# A helix and a strand against RuvC: swaps in a 63-residue minibinder

The target is RuvC, a crossover junction endodeoxyribonuclease from Gammaproteobacteria, which cuts the four-way DNA junctions formed during recombination. The structures here are modelled, and every outcome rests on a computed prediction about the interface, not on a measured affinity.

Target sequence: MAIILGIDPGSRITGYGVIRQQGRQLIYLGSGCIRTQADDLPTRLQRIYAGVTEIITQYRPDSFAIEQVFMAKNADSALKLGQARGVAILAAVNNQLPVFEYVARQVKQPFVGTGAAEKKQVQHMLFSY

Starting minibinder: MFSKEEAREMAIFLARLLLAVDEEKVTELTISIPDEDGNTVYFRYRGDGSNNPENIDVEEIEQ

Predicted structure:
Amino acid sequence: MAIILGIDPGSRITGYGVIRQQGRQLIYLGSGCIRTQADDLPTRLQRIYAGVTEIITQYRPDSFAIEQVFMAKNADSALKLGQARGVAILAAVNNQLPVFEYVARQVKQPFVGTGAAEKKQVQHMLFSY
Amino acid sequence: MFSKEEAREMAIFLARLLLAVDEEKVTELTISIPDEDGNTVYFRYRGDGSNNPENIDVEEIEQ
């Protein structure tokens, strides 16, 4: 029985999903996005790190999986994505989680639901008191 | 909460997560997703044991 956290990194929107495995059953535990409002990359990276850390604290996963990067269309986008990935991975490593990679090219953004079901977003908690 | 279409795509994503961390060949999984009405929708993944993430598909089932 294990809890798995999956991360789809992005510099402005980082998606996540959490499941529990019980034998041959996968149970959805939660999903959402880490959204940033900051204009500068360093602040966005800080919020990604803090958001992933908060998700880890909330769900106490046993494993961390992050989307593979297959394409670098231009150097600037590749660098920013790599930085976001690195920060998310660091949050997992700092919490003693094994890190895995997955392929998600055929998924049409499963993290973003219809909106109403994602009332508690990590970025909202960062701005409250 | 997910529409039917969103729930299917989430089930595929969650199956993909398991395949990334599980070293054993996986031939069948049942995936539970909450829908927009608060009910649980169930999906089944059946694999050939290759754990190929590019060929993952699921079918809605009744539990």

The starting design sat on RuvC through two main elements. Its first helix laid a mostly greasy face on the target: L14 and L17 reached I19, Y28, G6 and Y102, L18 covered Q21 and L26, and V21 met I4 and F100. Its first strand ran beside the target's R24 to Y28 stretch, where the backbones of T30 and S32 hydrogen-bonded with R24, L26 and Y28. At the edges, the binder's F2 and P34 leaned on the target's Y28, and P53 touched V103.

Each candidate below carried one or more swaps and was compared with the parent, the best design at that point.

## 1. L to I at position 18, A to G at position 20

Both positions lie on helix 1. In the parent, L18 covered the target's Q21 and L26, while A20 sat against Y102. Predicted binding was reduced, and the parent stayed in place. The model gave no trustworthy placement for the variant, so new contacts can't be read. G makes a helix more flexible, which may have contributed, but the two swaps were not separated.

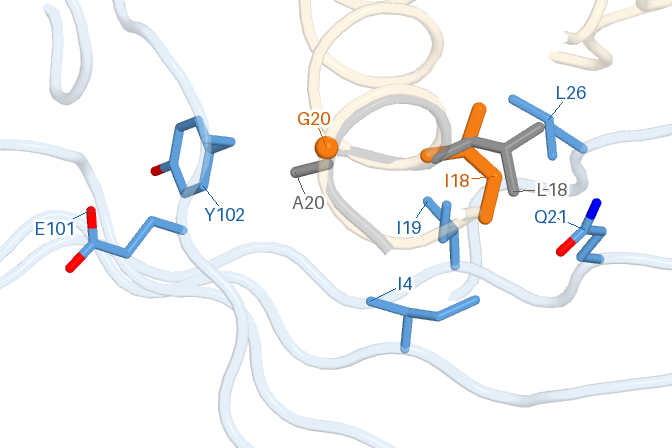
L to I at position 18 and A to G at position 20, with old side chains gray, new ones orange and target residues, including Q21, L26 and Y102, blue. Only one of the repeated predictions is pictured each time, with dashes for its possible hydrogen bonds; the text follows the consensus of the predictions, so the two can differ.

## 2. F to S at position 13

F13, also on helix 1, packed its ring against the target's Y102 and F111. With S there instead, predicted binding was improved, and this candidate became the parent. The S side chain hydrogen-bonded to the backbone of P110 and touched P110 and F111. Nearby, L17 gained I4 and I19, while R16 lost its contacts with V103. A small polar side chain probably suited this spot better than a bulky ring.

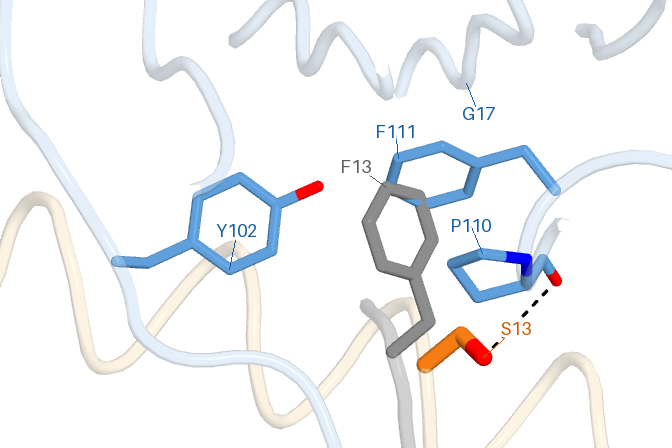
F to S at position 13, shown with the target's G17, Y102, P110 and F111.

## 3. I to K at position 33, P to H at position 53

I33, on strand 1, only grazed the target's Y28, and P53, in a loop, rested on V103. This pair left predicted binding greatly reduced, and the parent was kept. No reliable pose came out for the variant. Placing a charged K beside a mainly nonpolar patch may have been costly, though H53 could equally share the blame.

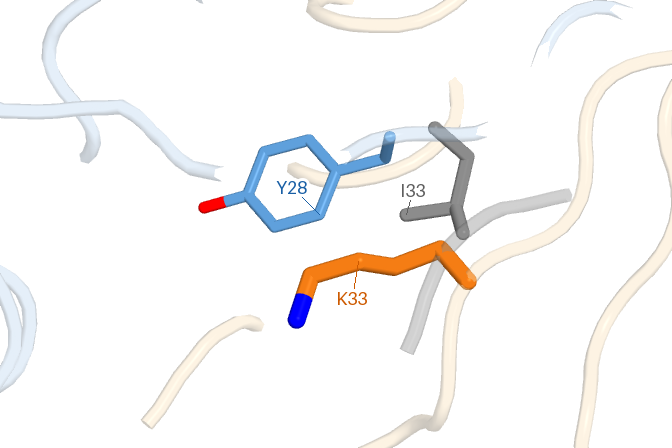
I to K at position 33, laid onto the earlier design's pose beside the target's Y28.

## 4. P to M at position 34

P34, at the end of strand 1, packed against the ring of the target's Y28. Swapping it for M, with nothing else altered, greatly reduced predicted binding, so the parent did not change. The variant's position on the target was uncertain. M is also nonpolar but far more flexible than P, and that lost rigidity is a possible reason.

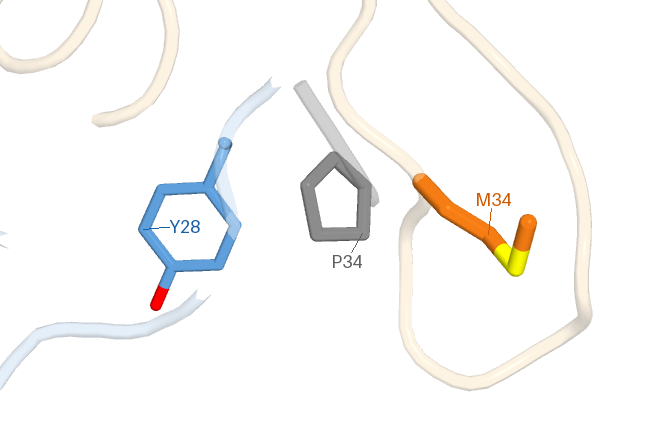
P to M at position 34, laid onto the earlier design's pose beside the target's Y28.

## 5. F to L at position 2

F2 sits in the loop ahead of helix 1, where its ring packed against the target's Y28. The swap to L kept the position greasy but removed the aromatic ring. Predicted binding was reduced, and the parent held. L2 turned to G115 and no longer met Y28, which suggests that the flat, larger F was the better partner for that tyrosine.

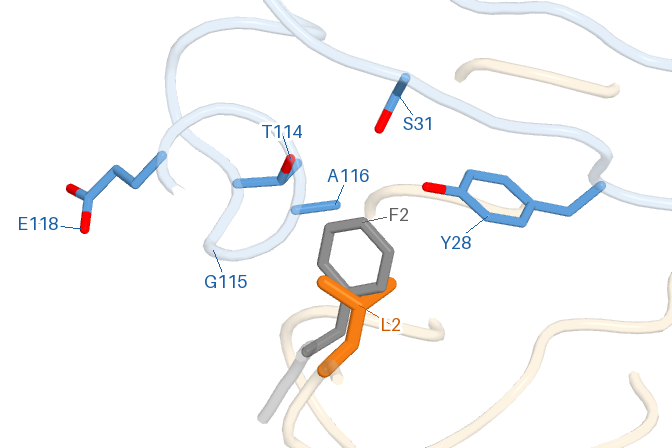
F to L at position 2, with target residues including Y28, T114 and G115.

## 6. R to F at position 16, V to Y at position 21

On helix 1, R16 lay against the target's A104, and V21 filled a space beside I4 and F100. Together, these swaps brought a large reduction in predicted binding, and the parent was retained. The variant could not be placed with confidence. Y is much larger than V, so crowding near I4 and F100 is plausible, but the effect of F16 was not isolated.

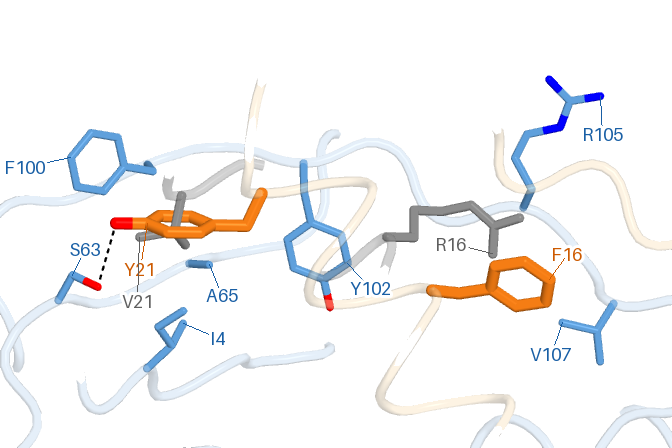
V to Y at position 21 and R to F at position 16, with target residues including I4, F100 and Y102.

## 7. F to N at position 2, V to L at position 21, T to Q at position 30, E to I at position 54

Four sites changed at once. F2 packed on the target's Y28, V21 on I4 and F100, the backbone of T30 hydrogen-bonded with R24 and L26, and E54 made only a light approach to V103 and R105. Predicted binding was greatly reduced, and the parent stood. With no dependable pose and four swaps, the cause can't be assigned; losing the aromatic ring at position 2 is one candidate explanation.

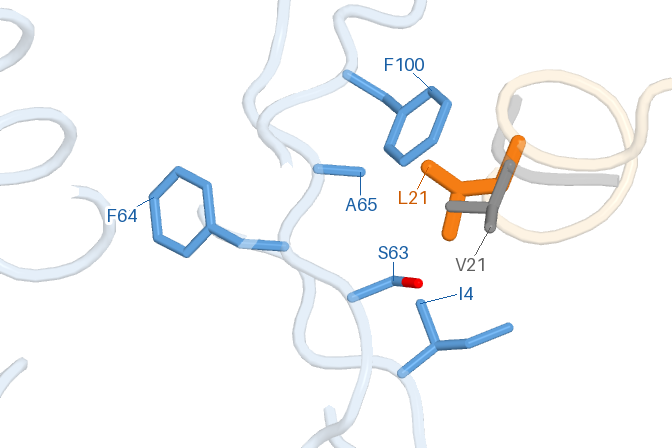
V to L at position 21, laid onto the earlier design's pose, with target residues including I4 and F100.

## 8. F to D at position 2, I to L at position 56

F2 again started out against the target's Y28, whereas I56, in a loop, had no lasting contact with the target. Predicted binding was reduced, and the parent remained. Neither D2 nor L56 held a steady contact, and P53 lost its touch on V103. A small charged side chain can't replace an aromatic ring against Y28, which probably mattered, although the swaps came as a pair.

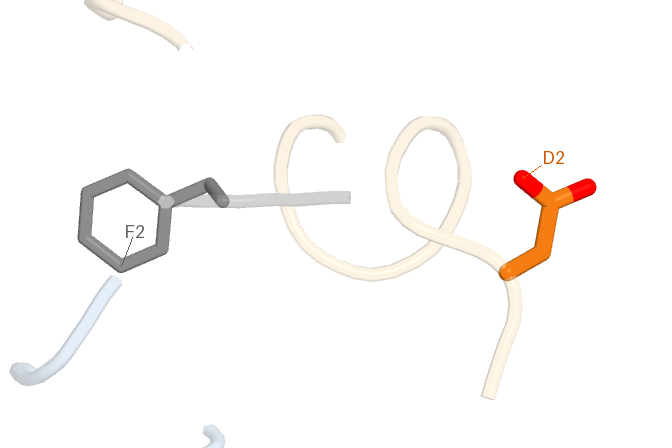
F to D at position 2, with the old binder laid onto the new pose and no target residue close enough to be drawn.

## 9. E to D at position 6, L to F at position 17, L to V at position 29, S to R at position 32

E6 brushed the target's G113 and T114. L17 was buried among I4, L5, G6, I19 and F111, and L29 packed on R24 and L26. S32 used its backbone to bond with L26 and Y28. This set greatly reduced predicted binding, leaving the parent as it was. The variant's pose was not reliable. A rigid F may have been too bulky for L17's site, but three other swaps came with it.

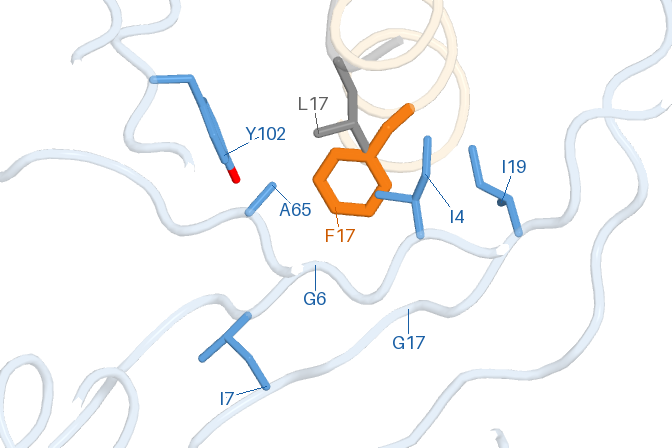
L to F at position 17, with target residues including I4, G6 and I19.

## 10. L to I at position 18, T to I at position 30

L18 covered the target's Q21 and L26, and T30 paired through its backbone with R24 and L26. The two I residues together caused a large drop in predicted binding, so the parent carried on. No firm pose was available. Both swaps kept or added greasy character, and the contacts don't explain the size of the loss or show which swap caused it.

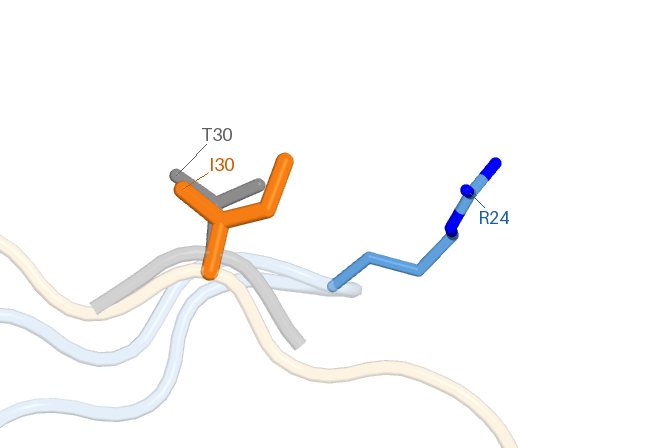
T to I at position 30, laid onto the earlier design's pose beside the target's R24.

## 11. M to Y at position 10

M10, on helix 1, packed against the target's Y28 and F111. When Y took its place, predicted binding was reduced, and the parent was not replaced. Y10 made only a slight contact with F111 and lost Y28. A stiff ring was probably harder to fit here than the flexible M side chain.

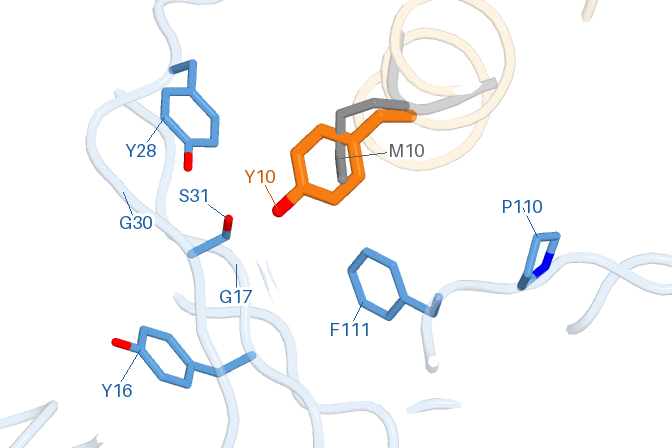
M to Y at position 10, with target residues including Y28, P110 and F111.

## 12. A to R at position 20

A20 sat tight against the target's Y102 on helix 1. Replacing it with R, as the only swap, greatly reduced predicted binding, and the parent was kept. The model did not settle on a pose. The likely reason is size: R is long and charged, while the site had held one of the smallest side chains.

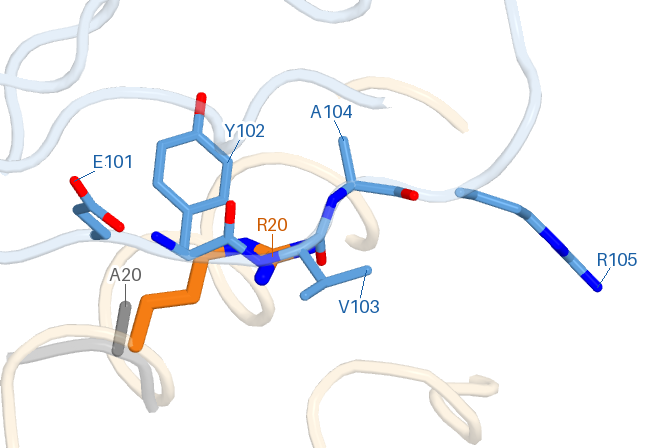
A to R at position 20, laid onto the earlier design's pose, with target residues including Y102 and A104.

## 13. E to R at position 9, L to M at position 14

E9 made no steady contact with the target, while L14, one helix turn along, packed on I19, Y28 and F111. Predicted binding was greatly improved, and this candidate became the parent. R9 still touched nothing steadily. M14 reached I19, L26, I27 and Y28, and M10 gained F127. The longer, flexible M probably helped by covering more of the greasy strand surface, though the charge reversal at position 9 was not tested apart from it.

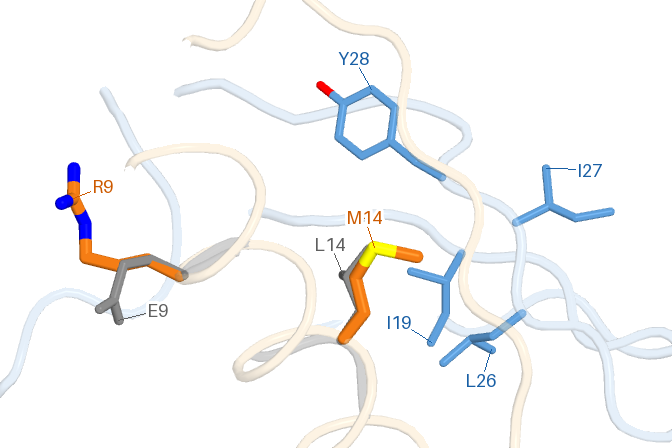
L to M at position 14 and E to R at position 9, with the old binder laid onto the new pose and the target's I19, L26, I27 and Y28 drawn.

## 14. R to E at position 9, S to F at position 13, M to L at position 14, L to P at position 17

Three of these swaps restored starting residues; P17 was new. In the parent, R9 was free of the target, S13 hydrogen-bonded to the backbone of L126 and touched F127, M14 covered I19, L26, I27 and Y28, and L17 packed on I4, L5, G6, I19 and F127. Predicted binding was greatly reduced, and the parent survived. The whole pose shifted: F13 moved to D8 and Y16, L14 to G17, I19 and Y28, and P17 barely met I4, A65 and Y102. P disrupts helices, a likely contributor among four swaps.

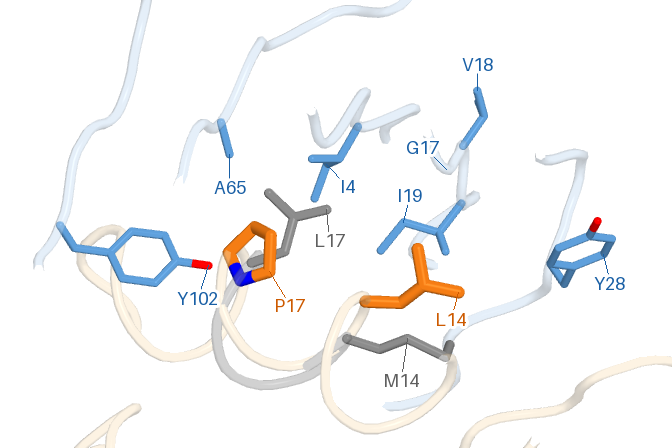
L to P at position 17 and M to L at position 14, with target residues including I4, I19 and Y28.

## 15. F to L at position 2, L to F at position 17, L to I at position 29, I to R at position 31

F2 packed on the target's Y28, L17 on I4, L5, G6, I19 and F127, L29 on R24, and I31 on L26. The combination brought a large reduction in predicted binding, and the parent was unchanged. Its pose could not be trusted. Putting a charged R where I31 had met greasy L26 is one plausible fault, but nothing here separates it from the others.

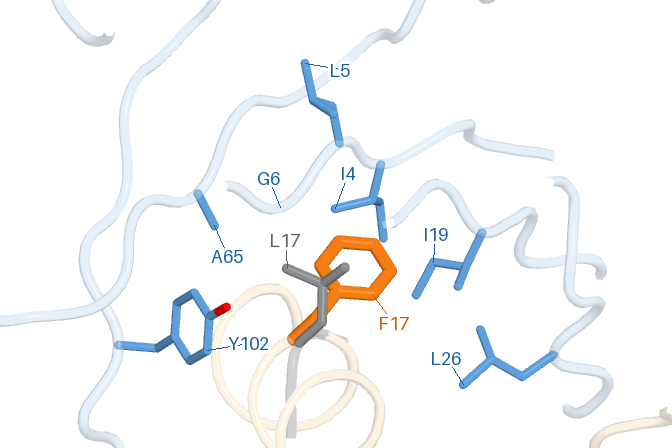
L to F at position 17, laid onto the earlier design's pose, with target residues including I4, G6 and I19.

## 16. S to T at position 3, K to R at position 4, I to V at position 33, D to N at position 37

These were mild swaps at the rim. S3, K4 and D37 had no steady contact with the target, and I33 only skimmed Y28. Predicted binding was improved, and this candidate became the parent. The new side chains behaved much like the old ones, with V33 still just skimming Y28. The one gain was elsewhere, where E54 came to rest on Q106. That may have helped, but the contacts don't show which swap mattered.

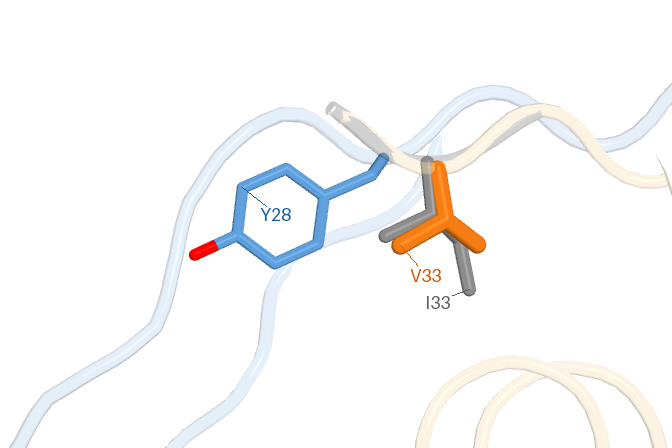
I to V at position 33 beside the target's Y28.

## 17. L to A at position 17, L to Y at position 18

L17 packed on the target's I4, L5, G6, I19 and F127, and its neighbor L18 on Q21 and L26. Predicted binding was reduced, and the parent kept its place. A17 only lightly touched I19, A65 and F127. Y18 held Q21 and L26 and added I4, while E54 lost Q106. The smaller A probably left greasy surface uncovered that Y18 did not make up for, though the pair was never split.

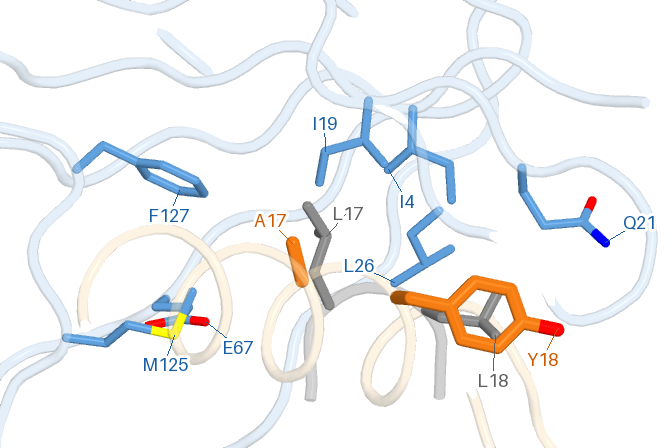
L to A at position 17 and L to Y at position 18, with target residues including I4, I19, L26 and F127.

## 18. M to W at position 10

M10 packed on the target's Y28 and F127. With W in its place, predicted binding was reduced, and the parent was not displaced. W10 kept both partners and added G17 and S31, yet E54 lost Q106. The contacts alone don't explain the loss; a large, rigid ring may simply have fitted less comfortably than M.

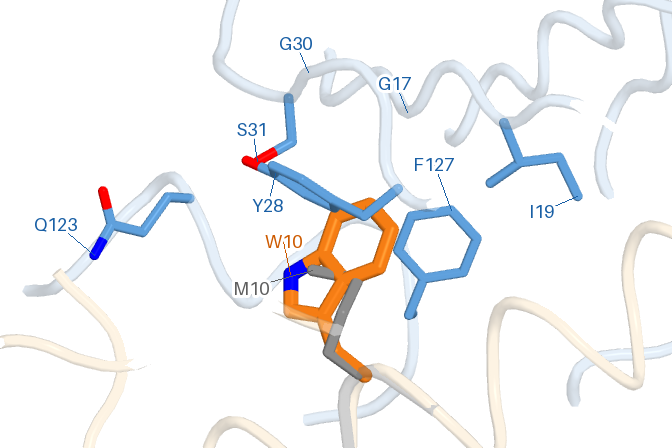
M to W at position 10, with target residues including G17, Y28, S31 and F127.

## The overall best and what this target wants

The overall best was candidate 16, whose predicted binding was greatly improved over the starting design.

Final sequence: MFTREEARRMAISMARLLLAVDEEKVTELTISVPDENGNTVYFRYRGDGSNNPENIDVEEIEQ

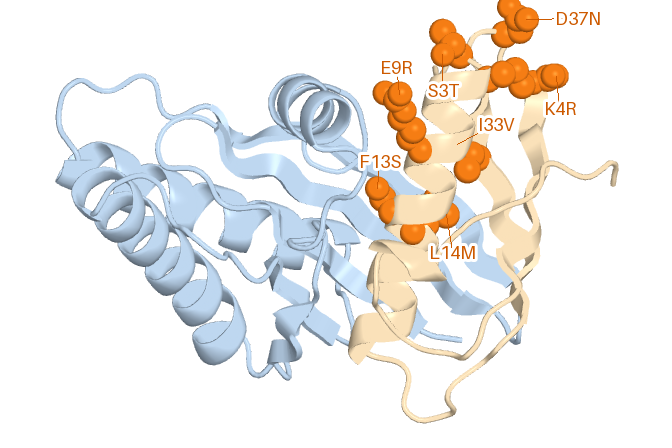
The whole final complex, with the target pale blue, the binder pale orange and the side chains that differ from the start as orange spheres.

The predictions favor a greasy helix face on RuvC's strands. L17 sits at its center, against I4, L5, G6, I19 and F127; A, F and P there all appeared in losing candidates, though never alone. Beside it, M14 covers I19 to Y28, and its arrival came with the largest gain, shared with R9. Position 10 favors flexible M over Y or W, each tested singly. Position 13 favors small, polar S over F.

Where the helix runs close to the target, small side chains are favored. A20 should not become R, and V21 is best left modest in size, although its larger replacements were only tried in combinations. L18 also looks worth keeping, with the same caution.

Y28 wants F at position 2, since L alone did worse and D and N fell in losing groups, and P at position 34. Along strand 1, the backbone pairing of T30 and S32 with R24, L26 and Y28 is worth protecting, and the greasy L29 and I31 are sensible to keep. Charge at positions 31 to 33 appeared only in losing combinations, so it is a risk rather than a proven fault. At the rim, E54 can hydrogen-bond to Q106, and mild swaps away from the interface are tolerated.